Researcher: The target is a bacterial DUF4256 domain-containing protein, possibly just one domain of it: MTKNELILPSKDELLETLEKRFKKFPQRHQNLQWEEILLLIEDKPESINSLAYLEASGGEPDVTEINKQIVFIDFSKESPKGRRSLCYDKNARINRKKFPPTSSVCEVCEQWQIELLTEDDYHSLQEIQPVDLKTSSWLFTPDNIRQLGGAIFGDRRYDTTFIYHNGADSYYASRGFRAKLILK

The starting design is an 89-residue minibinder: RKLTVEQAARLLLEENYPPSIAVYVYKKAGLPISPEIREEVKRRLGVTDEDVDDFEPSDLTEEEKEDLRLTMRDELGQTDEEYEELLNQ

This is the structural model for those sequences.
Amino acid sequence: MTKNELILPSKDELLETLEKRFKKFPQRHQNLQWEEILLLIEDKPESINSLAYLEASGGEPDVTEINKQIVFIDFSKESPKGRRSLCYDKNARINRKKFPPTSSVCEVCEQWQIELLTEDDYHSLQEIQPVDLKTSSWLFTPDNIRQLGGAIFGDRRYDTTFIYHNGADSYYASRGFRAKLILK
Amino acid sequence: RKLTVEQAARLLLEENYPPSIAVYVYKKAGLPISPEIREEVKRRLGVTDEDVDDFEPSDLTEEEKEDLRLTMRDELGQTDEEYEELLNQ
């Protein structure tokens, strides 16, 4: 019998985990203190649910500053295991002729109130920590590519970050997505 | 450690991998899909028995087949030899 529902941590369990992670990896958040992050979370209480989903699905979210925004992003070494095997968006899913996936990246992002990493976000992440050494991650796809039927993903091979493409309706066991939650 | 086709398919579905690869391993091995696995695939995809029966191993691209091989190796601990034995039952 198959179970695909995520079991979410409690708020207290989540915050304890996030604090321990934050303090374990200070290089990710230079000039930021956990107390500042906690205040931002308290000012945006809906973020708790989003972070619980990111954590439960294996994203290992942690804080950094990108483009003058304070964000949680997925720092897991490989694409988050609890959110793989998805095609890019709803239209790709419903128009797929054979064996459409159970959901899509954009539908999950809307449900969880999170945003896909852009290509630029992904490069920033890869400069902080090598990720996706065996897996790959869907990324935010610009409209010009999506309108032609495609979507983009990233990975790291030969210690080099690659951005590449597939049809938006494709999905793979070794591909998830990486997301951010903007705090400020 | 050697998996049966049903064990492999069940693990693939429990880990929420694409249902098509669970169907593929049965079809490639030439075995009838167990009722439990068939009903779960139908439930997940909203497909009919005819859709499952009409699936052919060639419906997976070479990229999809390689994705499965790596999944079997990295997530289910199957060597390439064990995987080939699974598919040739």

How does it sit?

Modeller: All structures and binding outcomes here are computer predictions, not measurements. The binder mostly meets target loops. Its Pro18 rests against the target's Ser85, Tyr171, Tyr172 and Ala173, while its fifth helix runs along target residues 172 to 174. Binder residues Ser20, Val23, Leu45 and Phe55 gather around the target's Phe99, and several acidic binder side chains pair with target lysines and arginines.

Researcher: What happens with E14T in the first helix and P18F in the following loop?

Modeller: This mutant underperforms the start in silico, so the start remains the running best. Binder Glu14 originally touches target Thr2, and Pro18 lies beside the target's tyrosines, but the mutant cannot be placed reliably. Phenylalanine may be too bulky there, though the two mutations cannot be separated.

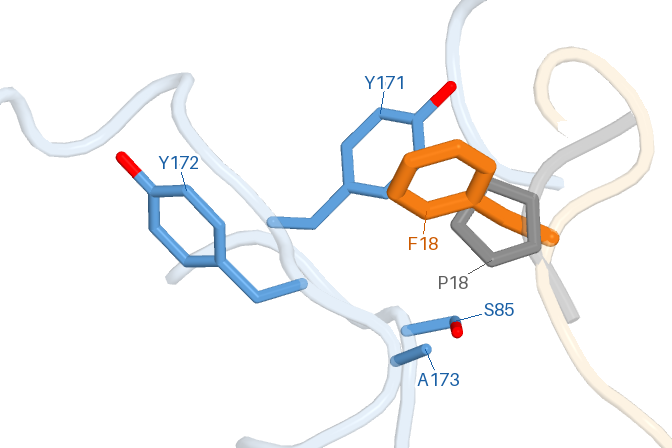
P18F beside target Ser85, Tyr171, Tyr172 and Ala173, with the old side chain gray, the new one orange and target residues blue. Only one of the repeated predictions is pictured each time, with dashes for its possible hydrogen bonds; only those that persist from model to model count as bonds in the text.

Researcher: And Y17A, in that same loop?

Modeller: It outperforms the start by a wide margin in silico and becomes the running best. The binder's tyrosine leans on target Ala173, whereas alanine only grazes Ala173 and Ser85. Less contact does not itself explain the gain. Perhaps removing the large ring lets the loop settle more comfortably against the target.

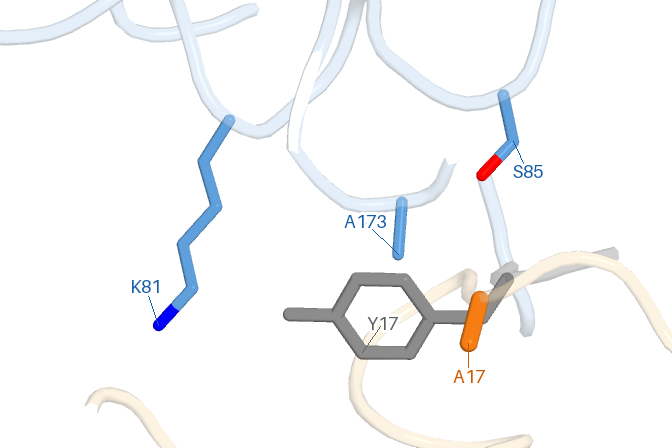
Y17A with target Lys81, Ser85 and Ala173.

Researcher: With Y17A carried forward, what does E14D do?

Modeller: The prediction is essentially unchanged, and the mutation is not kept. Binder Glu14 now only brushes target Thr2, and the shorter aspartate makes no lasting contact. That suggests a peripheral position.

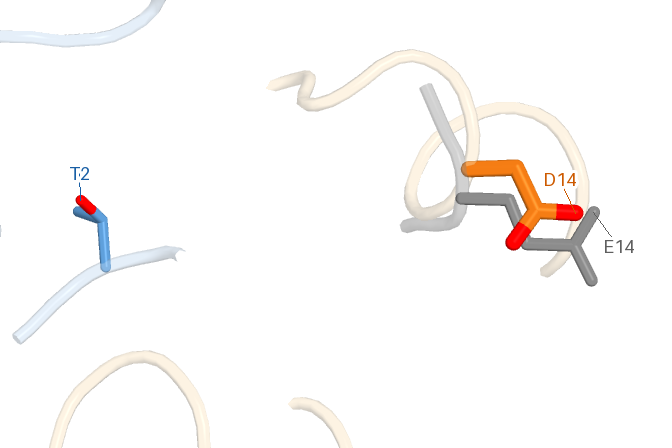
E14D with target Thr2.

Researcher: How about I21Y in the second helix with D51E in the fourth?

Modeller: Together they outperform the running best in silico, and both are carried forward with Y17A. Binder Ile21 has no regular partner, while tyrosine lightly reaches target Tyr171, Tyr172 and Ala173. Either acid at binder position 51 just skims target Phe99. Elsewhere, binder Val47 comes against that ring as Val23 leaves it. Neither mutation can be credited alone.

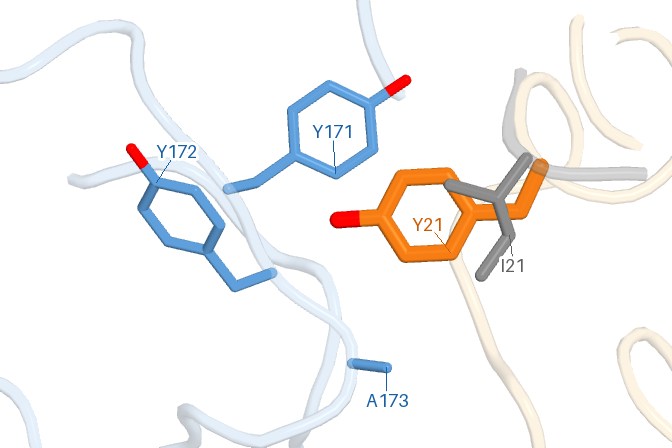
I21Y with target Tyr171, Tyr172 and Ala173.

Researcher: What about E64Y, in the fifth helix?

Modeller: In silico it underperforms the running best and is dropped. Binder Glu64 forms a salt bridge with target Arg96 and lies against Tyr172. Tyrosine keeps the latter contact and hydrogen-bonds to the target's Arg96 and Tyr171 backbone, but it has no charge. Binder Asn16 also loses its hydrogen bond to the backbone of target Arg84. The new bonds apparently do not repay those losses.

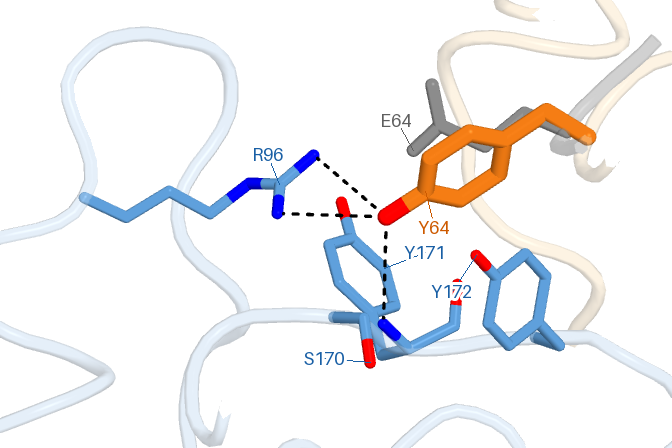
E64Y with target Arg96, Ser170, Tyr171 and Tyr172.

Researcher: And R43V in the third helix, with E75P in the fifth?

Modeller: They come out about level in silico, so the running best stands. Binder Arg43 gives up a salt bridge with target Glu5, and Glu75 its faint contact with target Lys81 and Arg84. Neither replacement engages the target, although binder Asp74 gains a salt bridge with target Lys134. The lost contacts may be dispensable, or the new pair may offset them.

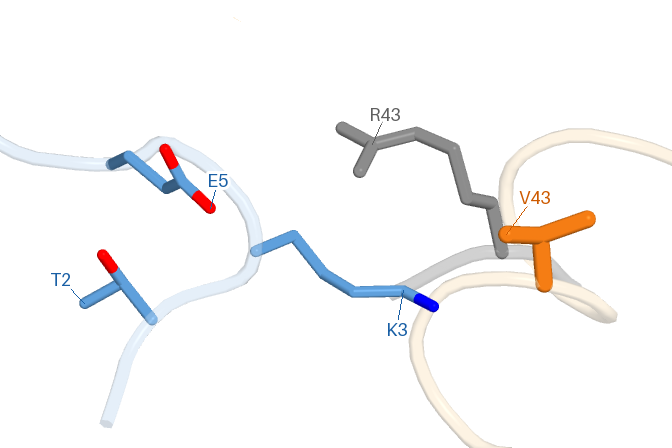
R43V with target Thr2, Lys3 and Glu5.

Researcher: What if the loop mutation A17D accompanies E64Y?

Modeller: That mutant underperforms heavily in silico and is discarded. Binder Tyr64 again trades the salt bridge for hydrogen bonds, and Asp17 presses on target Ala173 more than alanine does. The binder's Asn16 loses its bond to target Arg84, and its Val23 replaces Val47 against target Phe99. Since E64Y alone costs less, A17D probably adds harm, consistent with position 17 preferring a small, uncharged side chain.

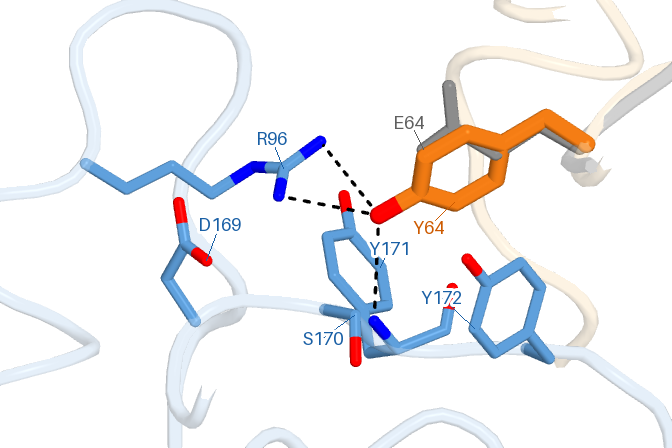
E64Y with target Arg96, Asp169, Ser170, Tyr171 and Tyr172.

Researcher: How does E15I fare, in the first helix?

Modeller: It roughly ties the running best in silico and is not retained. Binder Glu15 has a salt bridge with target Lys81, while isoleucine finds no stable partner. Salt bridges exposed to water often contribute little, which may apply here.

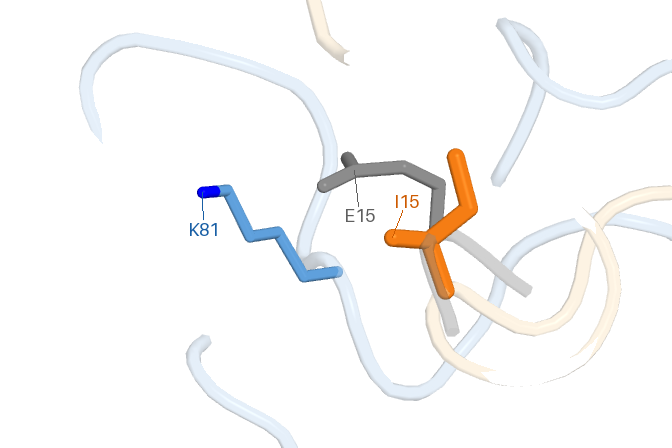
E15I with target Lys81.

Researcher: And L45I in the third helix, with E51M in the fourth?

Modeller: Predicted binding hardly moves, and neither is adopted. At binder position 45, isoleucine sits against target Phe99 as leucine does. Methionine at 51 is as marginal to that ring as glutamate, and binder Val23 regains contact with it. This largely hydrophobic patch seems to tolerate modest reshaping.

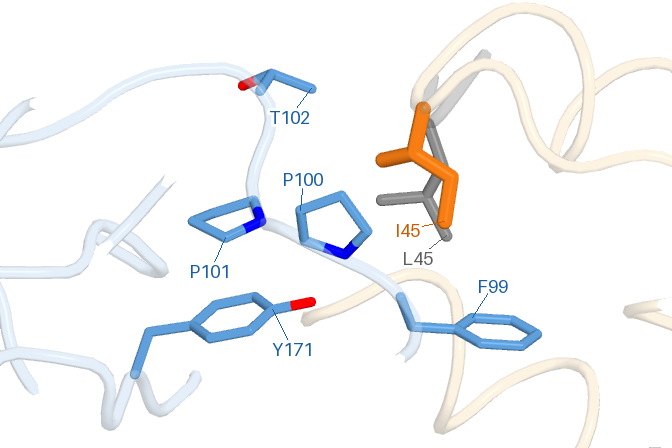
L45I with target Phe99, Pro100, Pro101, Thr102 and Tyr171.

Researcher: What comes of F55W, in a loop, combined with E64R?

Modeller: The pair underperforms sharply in silico, leaving the running best in place. Binder Trp55 stays against target Phe99, like the phenylalanine before it. Binder Arg64 touches target Tyr171 and Tyr172 and hydrogen-bonds to the Tyr171 backbone, but it puts a positive charge beside target Arg96, where glutamate makes a salt bridge. Repulsion is a plausible cause, though the larger tryptophan could contribute.

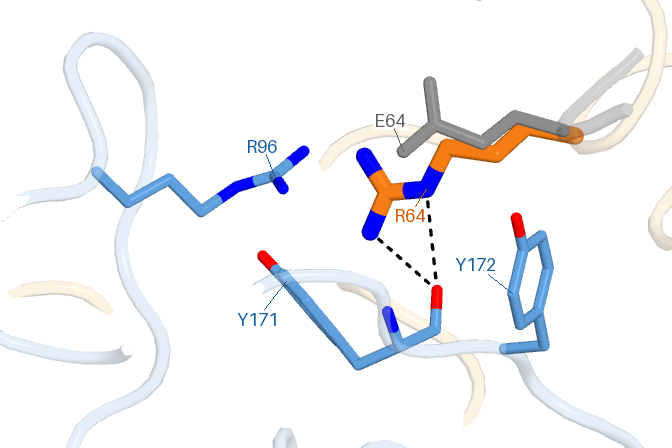
E64R with target Arg96, Tyr171 and Tyr172.

Researcher: How about S20A in the second helix and D67S in the fifth?

Modeller: This mutant greatly underperforms in silico and is set aside. In the running best, binder Ser20 touches target Phe99. Binder Asp67 nestles against target Tyr172 and Ala173, hydrogen-bonding to the backbone of Ala173 and Ser174 and to the Ser174 side chain. The mutant has no dependable modelled arrangement. A short, neutral serine may be unable to sustain that network, but S20A could share the responsibility.

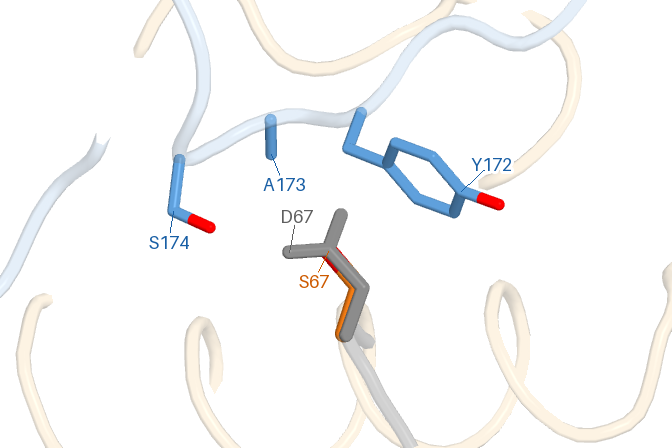
D67S with target Tyr172, Ala173 and Ser174.

Researcher: What does the loop mutation P18N do?

Modeller: It underperforms by a large margin in silico, so proline stays. Binder Pro18 fits against target Ser85, Tyr171, Tyr172 and Ala173, whereas asparagine contacts only Tyr171, albeit with a hydrogen bond. Proline's compact ring probably both fills this spot and restrains the loop, which would also fit the result for the mutant containing P18F.

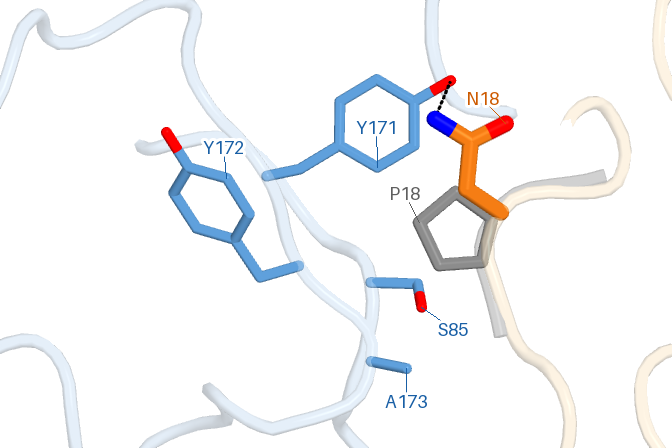
P18N with target Ser85, Tyr171, Tyr172 and Ala173.

Researcher: And D67I by itself?

Modeller: In silico it severely underperforms the running best and is rejected. No trustworthy placement emerges, so its contacts are unknown. Isoleucine's side chain cannot make aspartate's hydrogen bonds to target Ala173 and Ser174, and their loss is the likely reason.

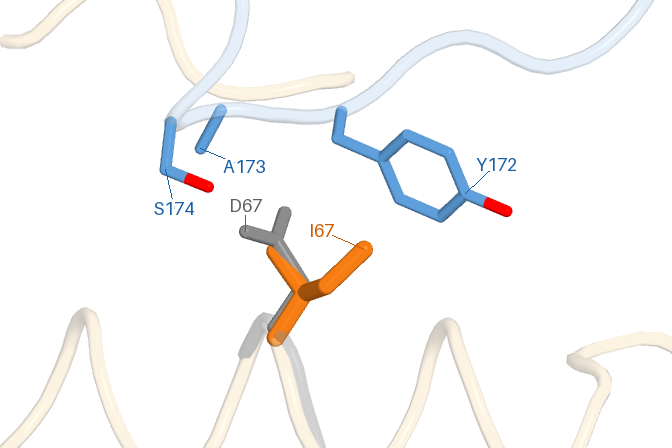
D67I, laid onto the earlier design's pose, with target Tyr172, Ala173 and Ser174.

Researcher: What about E15R, in the first helix?

Modeller: It is on a par with the running best in silico and is not carried forward. The salt bridge to target Lys81 disappears, and arginine makes no persistent contact. With both isoleucine and a reversed charge tolerated, that bridge appears optional.

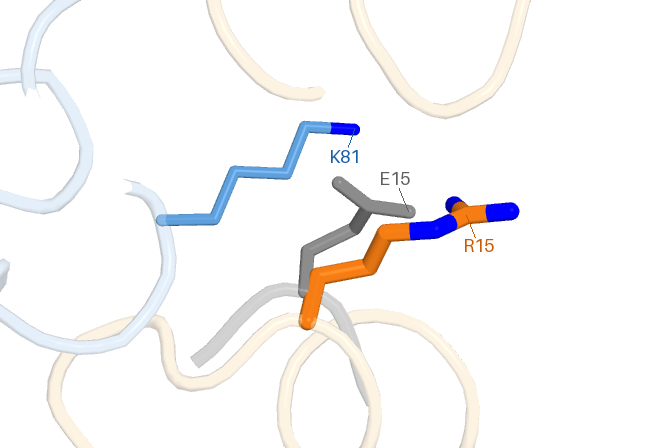
E15R with target Lys81.

Researcher: How does D67P compare?

Modeller: It underperforms drastically in silico, and aspartate is retained. The binder's position on the target again becomes uncertain. Proline lacks the carboxylate that bonds to target Ala173 and Ser174, and it may also distort the fifth helix. The missing carboxylate is common to all three replacements here, making it the simplest explanation.

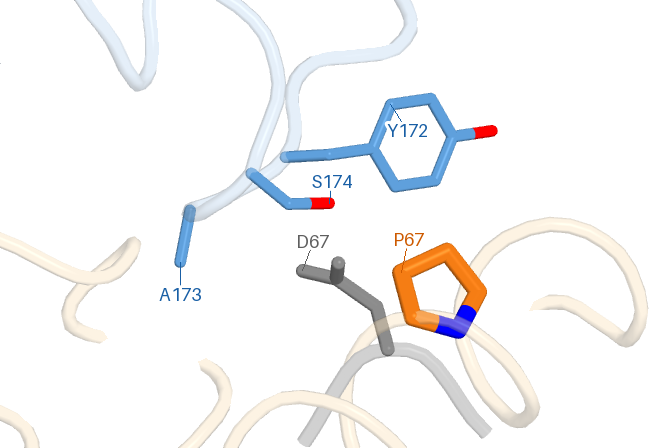
D67P with target Tyr172, Ala173 and Ser174.

Researcher: And R43K in the third helix, with Q78M in a loop?

Modeller: There is no appreciable change in silico, so the running best holds. Binder Lys43 lacks arginine's salt bridge to target Glu5 and only brushes Thr2. Neither glutamine nor methionine at binder position 78 steadily meets the target. This again suggests that Arg43 is replaceable.

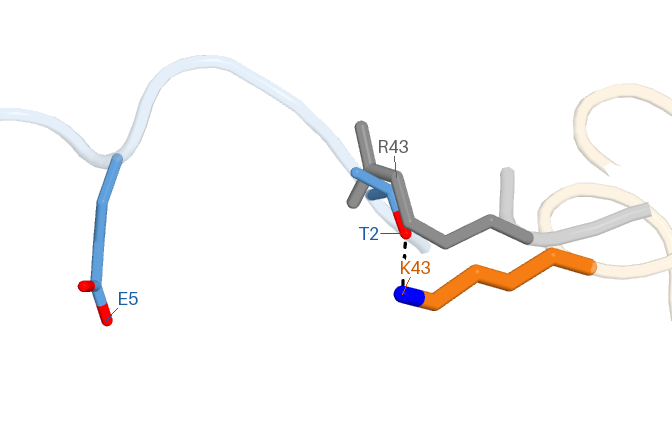
R43K with target Thr2 and Glu5.

Researcher: Which design ranks highest overall?

Modeller: The one carrying Y17A, I21Y and D51E, which far outperforms the start in silico and has a confidently predicted interface. Its sequence is: RKLTVEQAARLLLEENAPPSYAVYVYKKAGLPISPEIREEVKRRLGVTDEEVDDFEPSDLTEEEKEDLRLTMRDELGQTDEEYEELLNQ

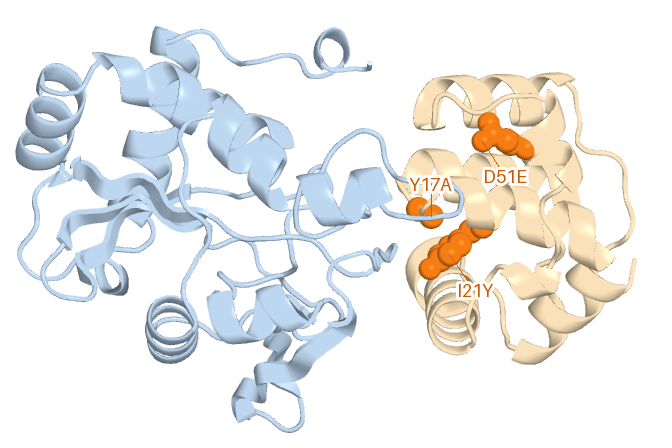
The whole final complex, with the target pale blue, the binder pale orange and the side chains changed by Y17A, I21Y and D51E as orange spheres.

Researcher: So what does this target want from a binder?

Modeller: The predictions favor a close fit to the target loop from Tyr171 to Ser174. On the binder, that means proline at 18, a small neutral residue at 17 and aspartate at 67 for its hydrogen bonds. They also favor glutamate at 64 opposite target Arg96, and binder Tyr21 and Glu51 as a pair. Binder Leu45, Val47 and Phe55 give target Phe99 a hydrophobic surround, with some apparent latitude at 45. Binder positions 14, 15, 43, 75 and 78 tolerate the changes tried. The predictions argue against bulk or negative charge at 17, replacing Pro18 or Asp67, and removing or reversing the charge at 64, even when the substitute adds hydrogen bonds.